Designing a minibinder against a phage tail collar domain

A phenylalanine in a loop near the end of the target chain offered a binder both an aromatic ring to lean on and a backbone to pair with. The target was a phage tail collar domain-containing protein from Rhodospirillales, possibly a single domain of it, and the starting design was an 89-residue minibinder.

Target sequence: MNRKKTRISLAAATLALGTGVSMFSAPAYACGEDTYLGSICAVAAKYCPSGFLPAQGQLLSTSQNQALYYLLGNTYGGDGQTTFALPDLRGRTVTGVGSGPGLTPVPLGQRRGQEGVTLTPAQVPTANGPLSSGNQAATQTVPTLPPQLGLTYCISTGGLFPPQP

Starting design: DLSLPPGELKRFRLRIREDGEEKTFRFKGFILEDDRLILFVQDENRNQYLFTVPDPEKFLEALRSGRGILEAEYMGKPVTVDFEEAPEQ

All structures and outcomes here were computed, and none of the predicted interface quality was checked by experiment.

That phenylalanine, the target's Phe161, lay alongside Gly158 and Leu160, and the site continued through Gln64 into a helix bearing Gln66, Ala67 and Tyr70. The binder met this surface with three strands and its first helix. Each mutant was made from the working design, the best so far, and compared with it.

The first edit, glutamine 48 to serine in the binder's fourth strand, was predicted to be beneficial. Glutamine had reached the target's Leu37 and Asn65 and hydrogen-bonded to the backbone of Ala67, Leu68 and Thr157. Serine gave up that reach but kept the main-chain pairing with Gln64 and Gln66, and bonded to the backbone of Gln66 and Ala67. A short polar side chain may have fitted better where the chains ran so close. Ser48 was carried forward.

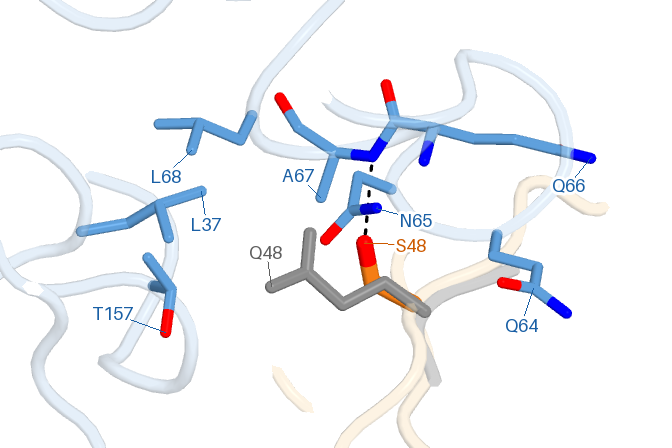
Glutamine 48 to serine near the target's Gln64, Gln66 and Ala67, with the old side chain gray, the new one orange and target residues blue. The close-ups each come from a single predicted structure, whose polar contacts are dashed; only those that persist from model to model count as bonds in the text.

Threonine 52 to isoleucine with methionine 75 to asparagine also ranked higher. Position 52 made no lasting target contact in either form. In a binder loop, Met75 had only grazed the target's Ser63 and Gln66, whereas Asn75 hydrogen-bonded to Gln66. Pairing these amides plausibly helped, but the binder also shifted, and neither edit was tested alone. Both entered the working design.

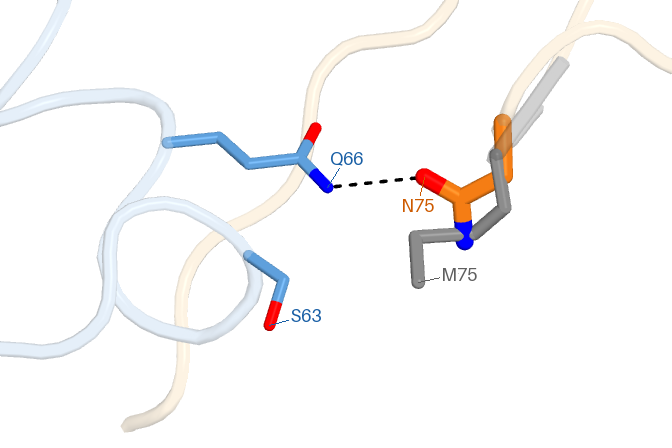
Methionine 75 to asparagine, with the target's Ser63 and Gln66.

The mutant combining phenylalanine 40 to threonine and serine 48 to threonine ranked far lower. From the third strand, Phe40 had spanned the target's Ala67, Tyr70 and Phe161. The smaller Thr40 missed Tyr70, as did the binder's Ile38 in the shifted pose, while Thr48 lost serine's bond to the Gln66 backbone. New contacts with the target's Gly158 and Leu160 apparently did not compensate.

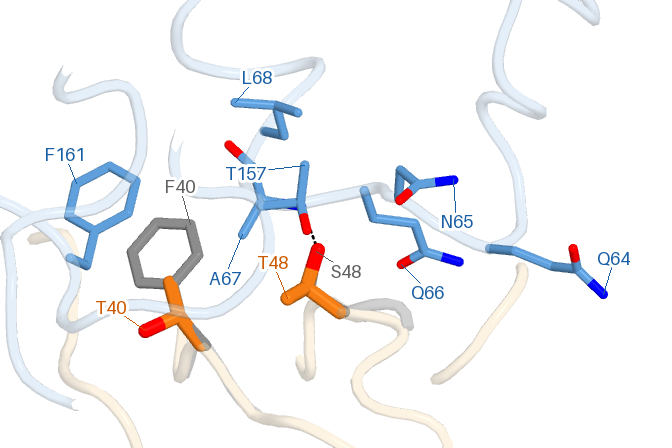
Phenylalanine 40 and serine 48, each to threonine, near the target's Gln66, Ala67 and Phe161, with the old binder laid onto the new pose.

Glutamine 42 to tyrosine was predicted to be strongly deleterious. Gln42, also in the third strand, had just brushed the target's Gly158, and the mutant could not be placed reliably. A rigid ring may have been too bulky against that loop.

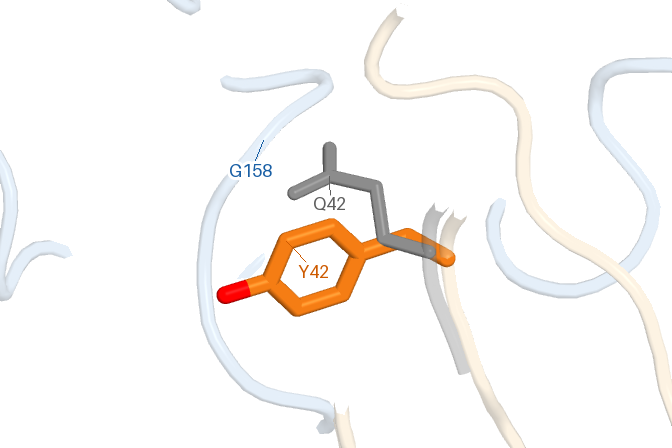
Glutamine 42 to tyrosine beside the target's Gly158.

Leucine 9 to valine, in the binder's first helix, ranked higher and was kept. Both side chains rested on the target's Leu160, so the contacts did not explain the gain, although the binder settled into a different position.

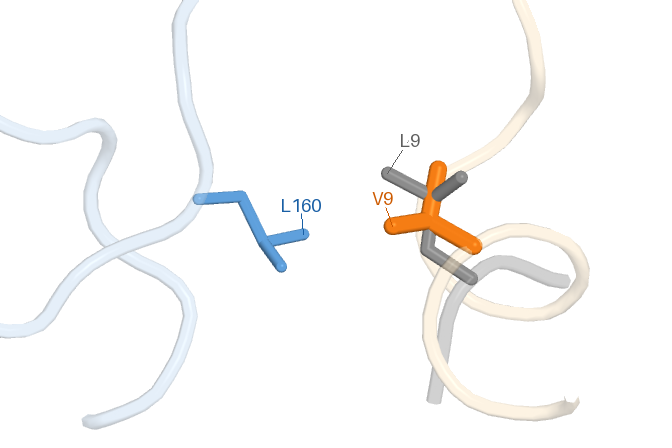
Leucine 9 to valine beside the target's Leu160.

Together, lysine 28 to glutamine, phenylalanine 40 to methionine and tyrosine 49 to valine ranked much lower. Lys28, in the second strand, had bonded to the target's Gly158 backbone, touched Leu160 and paired main chains with Phe161, while the binder's Tyr49 had lain against Gln66. No dependable complex was modelled. Removing the rings at 40 and 49 may have stripped away too much packing, but no single edit could be blamed.

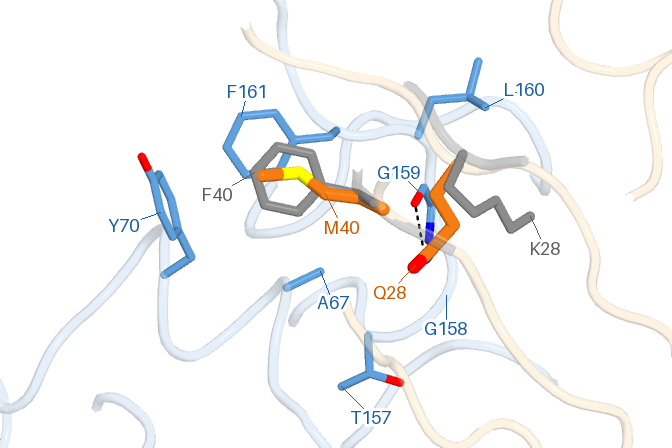
Lysine 28 to glutamine and phenylalanine 40 to methionine, with the target's Tyr70, Gly158, Leu160 and Phe161.

For isoleucine 31 to arginine with glutamate 33 to lysine, both in the second strand, the prediction was strongly deleterious. Arg31 retained isoleucine's contacts with the target's Tyr70, Phe161 and Gln164, but brought a charge to an aromatic patch. Glu33 had hydrogen-bonded to Tyr70, which Lys33 hardly reached. A carboxylate can accept a bond from a tyrosine hydroxyl and a charged amine cannot, so either edit could have hurt.

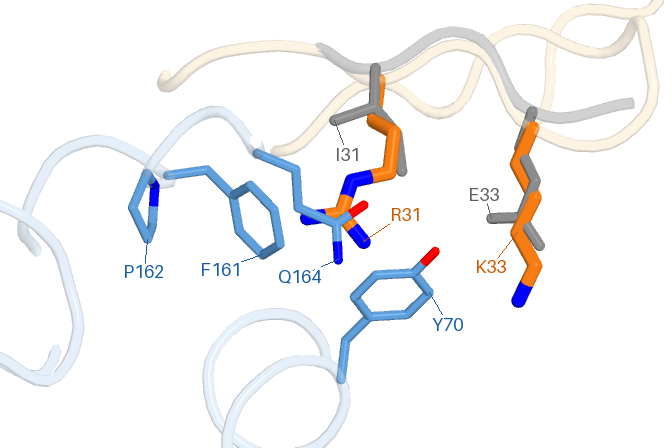
Isoleucine 31 to arginine and glutamate 33 to lysine near the target's Tyr70, Phe161 and Gln164, with the old binder laid onto the new pose.

Serine 48 to tyrosine ranked far below the working design. The ring reached the target's Leu37, Asn65 and Gly158, and the residue bonded to the Gly159 backbone. Main-chain pairing survived, but serine's bonds to the Gln66 and Ala67 backbone did not, suggesting that those mattered more than a wider footprint.

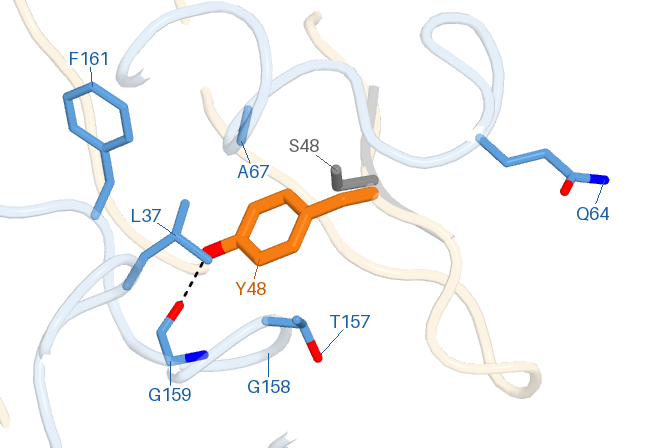
Serine 48 to tyrosine among the target's Leu37, Ala67, Gly158 and Gly159.

Serine 48 to alanine was likewise predicted to be highly deleterious, and left the binder's position uncertain. Alanine is serine without its hydroxyl, so small size alone was not enough. The position seemed to need a polar group able to bond to the target backbone around Ala67, as serine and glutamine both had.

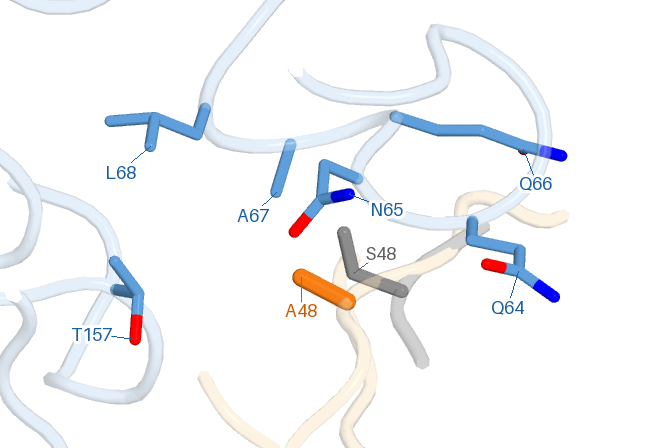
Serine 48 to alanine near the target's Gln64, Gln66 and Ala67.

With lysine 28 to tyrosine, the design ranked much lower. Tyr28 lay against the target's Gly158 and Gly159 in a shifted pose, without lysine's bond to Gly158, its contact with Leu160 or its main-chain pairing with Phe161. The ring may have pushed the strand out of alignment.

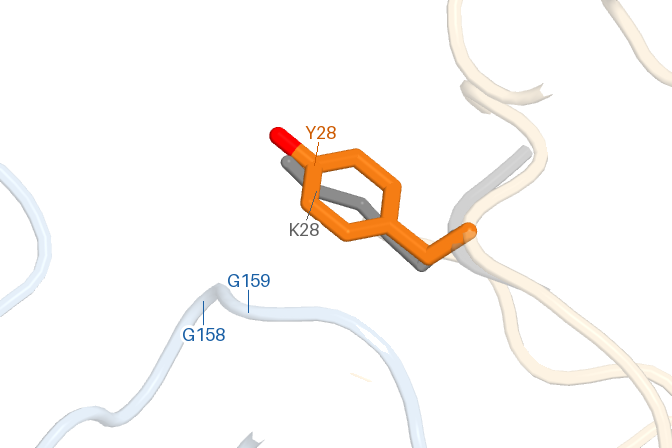
Lysine 28 to tyrosine near the target's Gly158 and Gly159, with the old binder laid onto the new pose.

Isoleucine 31 to glutamine plus leucine 50 to isoleucine was predicted to be deleterious. The binder moved, and Gln31 gained a bond to the target's Gln164 backbone but left Tyr70 and Phe161. In the fourth strand, Ile50 preserved leucine's packing and backbone bond with Gln66. Lost nonpolar cover over the target's rings was thus the likelier cause, though it was not isolated.

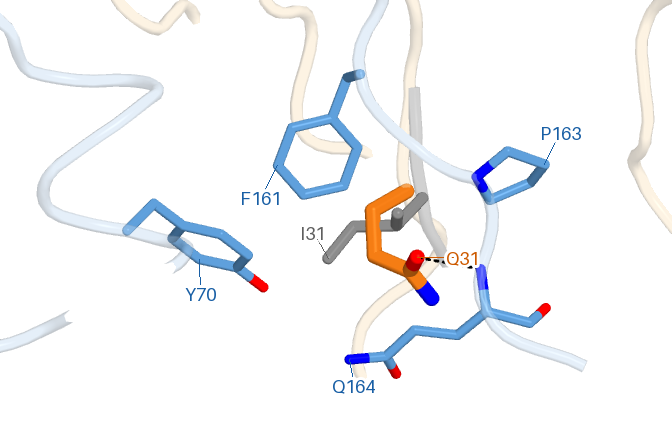
Isoleucine 31 to glutamine, with the target's Tyr70, Phe161 and Gln164.

Asparagine 47 to valine ranked lower. Both residues touched the target's Gln64, but the binder's neighboring Ser48 stopped packing against Ala67. A branched side chain may have nudged this closely fitted stretch of strand.

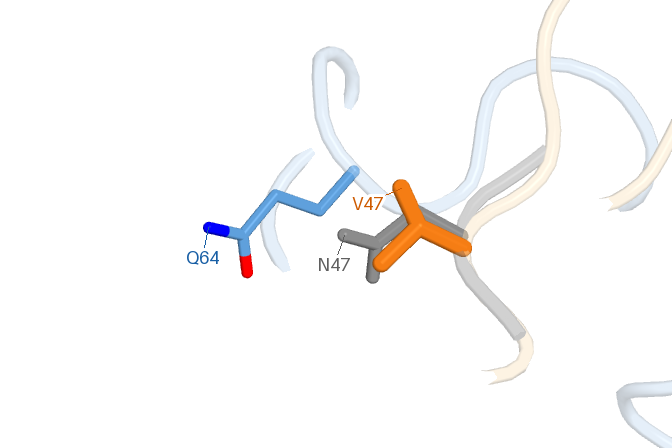
Asparagine 47 to valine beside the target's Gln64.

Pairing phenylalanine 40 to valine with leucine 50 to phenylalanine gave a mutant that ranked far lower and had no trustworthy placement. Valine removed the ring spanning the target's Ala67, Tyr70 and Phe161, and a ring added where Leu50 had met Gln66 was evidently no substitute.

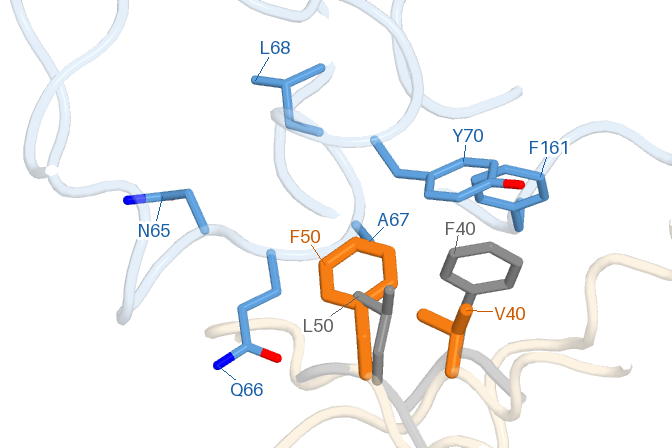
Phenylalanine 40 to valine and leucine 50 to phenylalanine near the target's Gln66, Tyr70 and Phe161, with the mutant laid onto the earlier pose.

Phenylalanine 40 to tyrosine with tyrosine 49 to glutamine was predicted to be severely deleterious, again without a reliable complex. The added hydroxyl may have suited the nonpolar space by the target's Ala67 and Phe161 poorly, or Gln66 may have missed the ring at binder position 49.

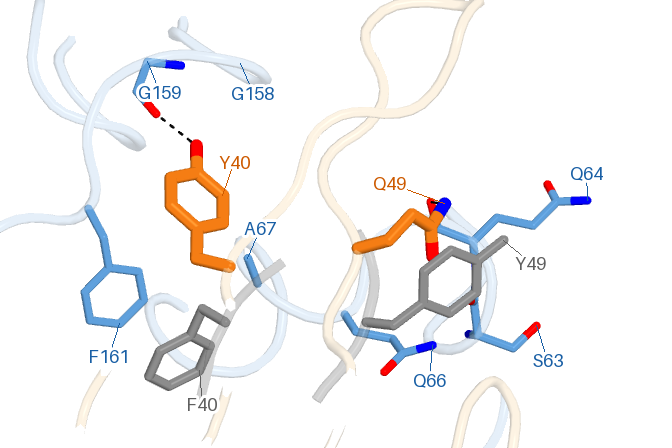
Phenylalanine 40 to tyrosine and tyrosine 49 to glutamine, with the target's Gln66, Ala67 and Phe161.

Lysine 10 to histidine with phenylalanine 40 to valine ranked lower. In the first helix, His10 replaced lysine's salt bridge to the target's Asp34 with a hydrogen bond. Val40 touched only Phe161. The binder's Ile38 lost Tyr70 and its Ser48 stopped packing on Ala67, although its Leu50 gained Ala67. The drop was milder than when Val40 accompanied Phe50, hinting that Phe50 had carried its own cost.

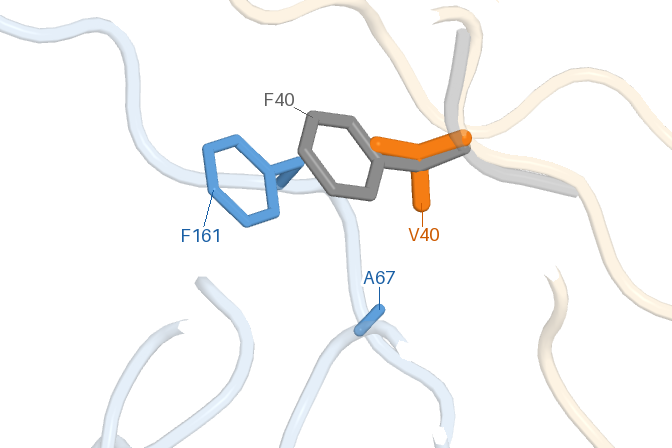
Phenylalanine 40 to valine near the target's Ala67 and Phe161, with the old binder laid onto the new pose.

The combination of lysine 28 to leucine, glutamine 42 to methionine and tyrosine 49 to phenylalanine was predicted to be beneficial. Leu28 kept the contact with the target's Leu160 and the main-chain pairing that Tyr28 had lost, while the binder's Arg26 took over the bond to the Gly158 backbone. Flexible Met42 packed against Gly158, and Phe49 kept a ring on Gln66. Closer nonpolar packing probably helped, though the credit could not be divided. All three edits were kept.

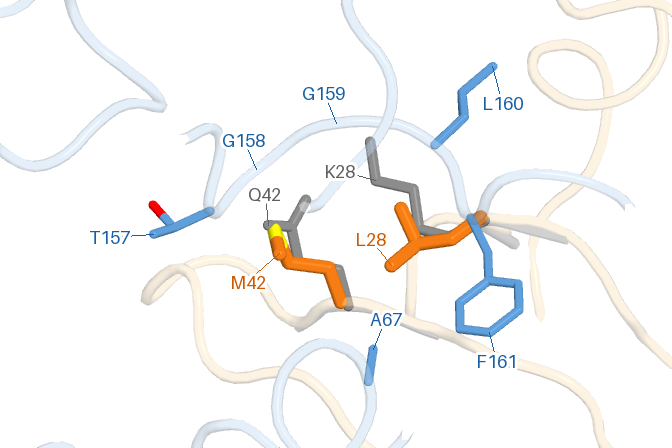
Lysine 28 to leucine and glutamine 42 to methionine, with the target's Gly158, Leu160 and Phe161.

This mutant was the best overall, ranking far above the start with a confidently predicted interface. It carried Val9, Leu28, Met42, Ser48, Phe49, Ile52 and Asn75.

Final design: DLSLPPGEVKRFRLRIREDGEEKTFRFLGFILEDDRLILFVMDENRNSFLFIVPDPEKFLEALRSGRGILEAEYNGKPVTVDFEEAPEQ

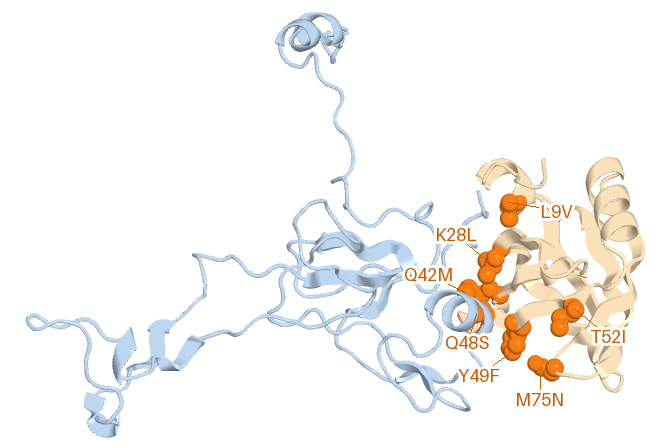
The final complex, with the target pale blue, the binder pale orange and side chains that differ from the start as orange spheres.

Against this target, the predictions favored backbone pairing at two places: binder positions 48 and 50 along the target's Gln64 and Gln66, and position 28 against Phe161. Position 48 did best with a small hydrogen-bonding serine, and poorly with alanine or tyrosine. Between those anchors, the favored designs covered the target's Ala67, Tyr70 and Phe161 with nonpolar Phe40, Ile31 and Ile38. Every mutant that replaced Phe40 or Ile31 ranked lower, although each carried other edits.

Around that center, the predictions favored nonpolar side chains at binder positions 9, 28 and 42 against the target's Leu160 and Gly158, and a ring at 49 against Gln66. The best design also paired its Lys10, Glu33 and Asn75 with the target's Asp34, Tyr70 and Gln66, respectively. The changes to avoid were tyrosine at 28, 42 or 48, valine at 47, and positive charges placed together at 31 and 33.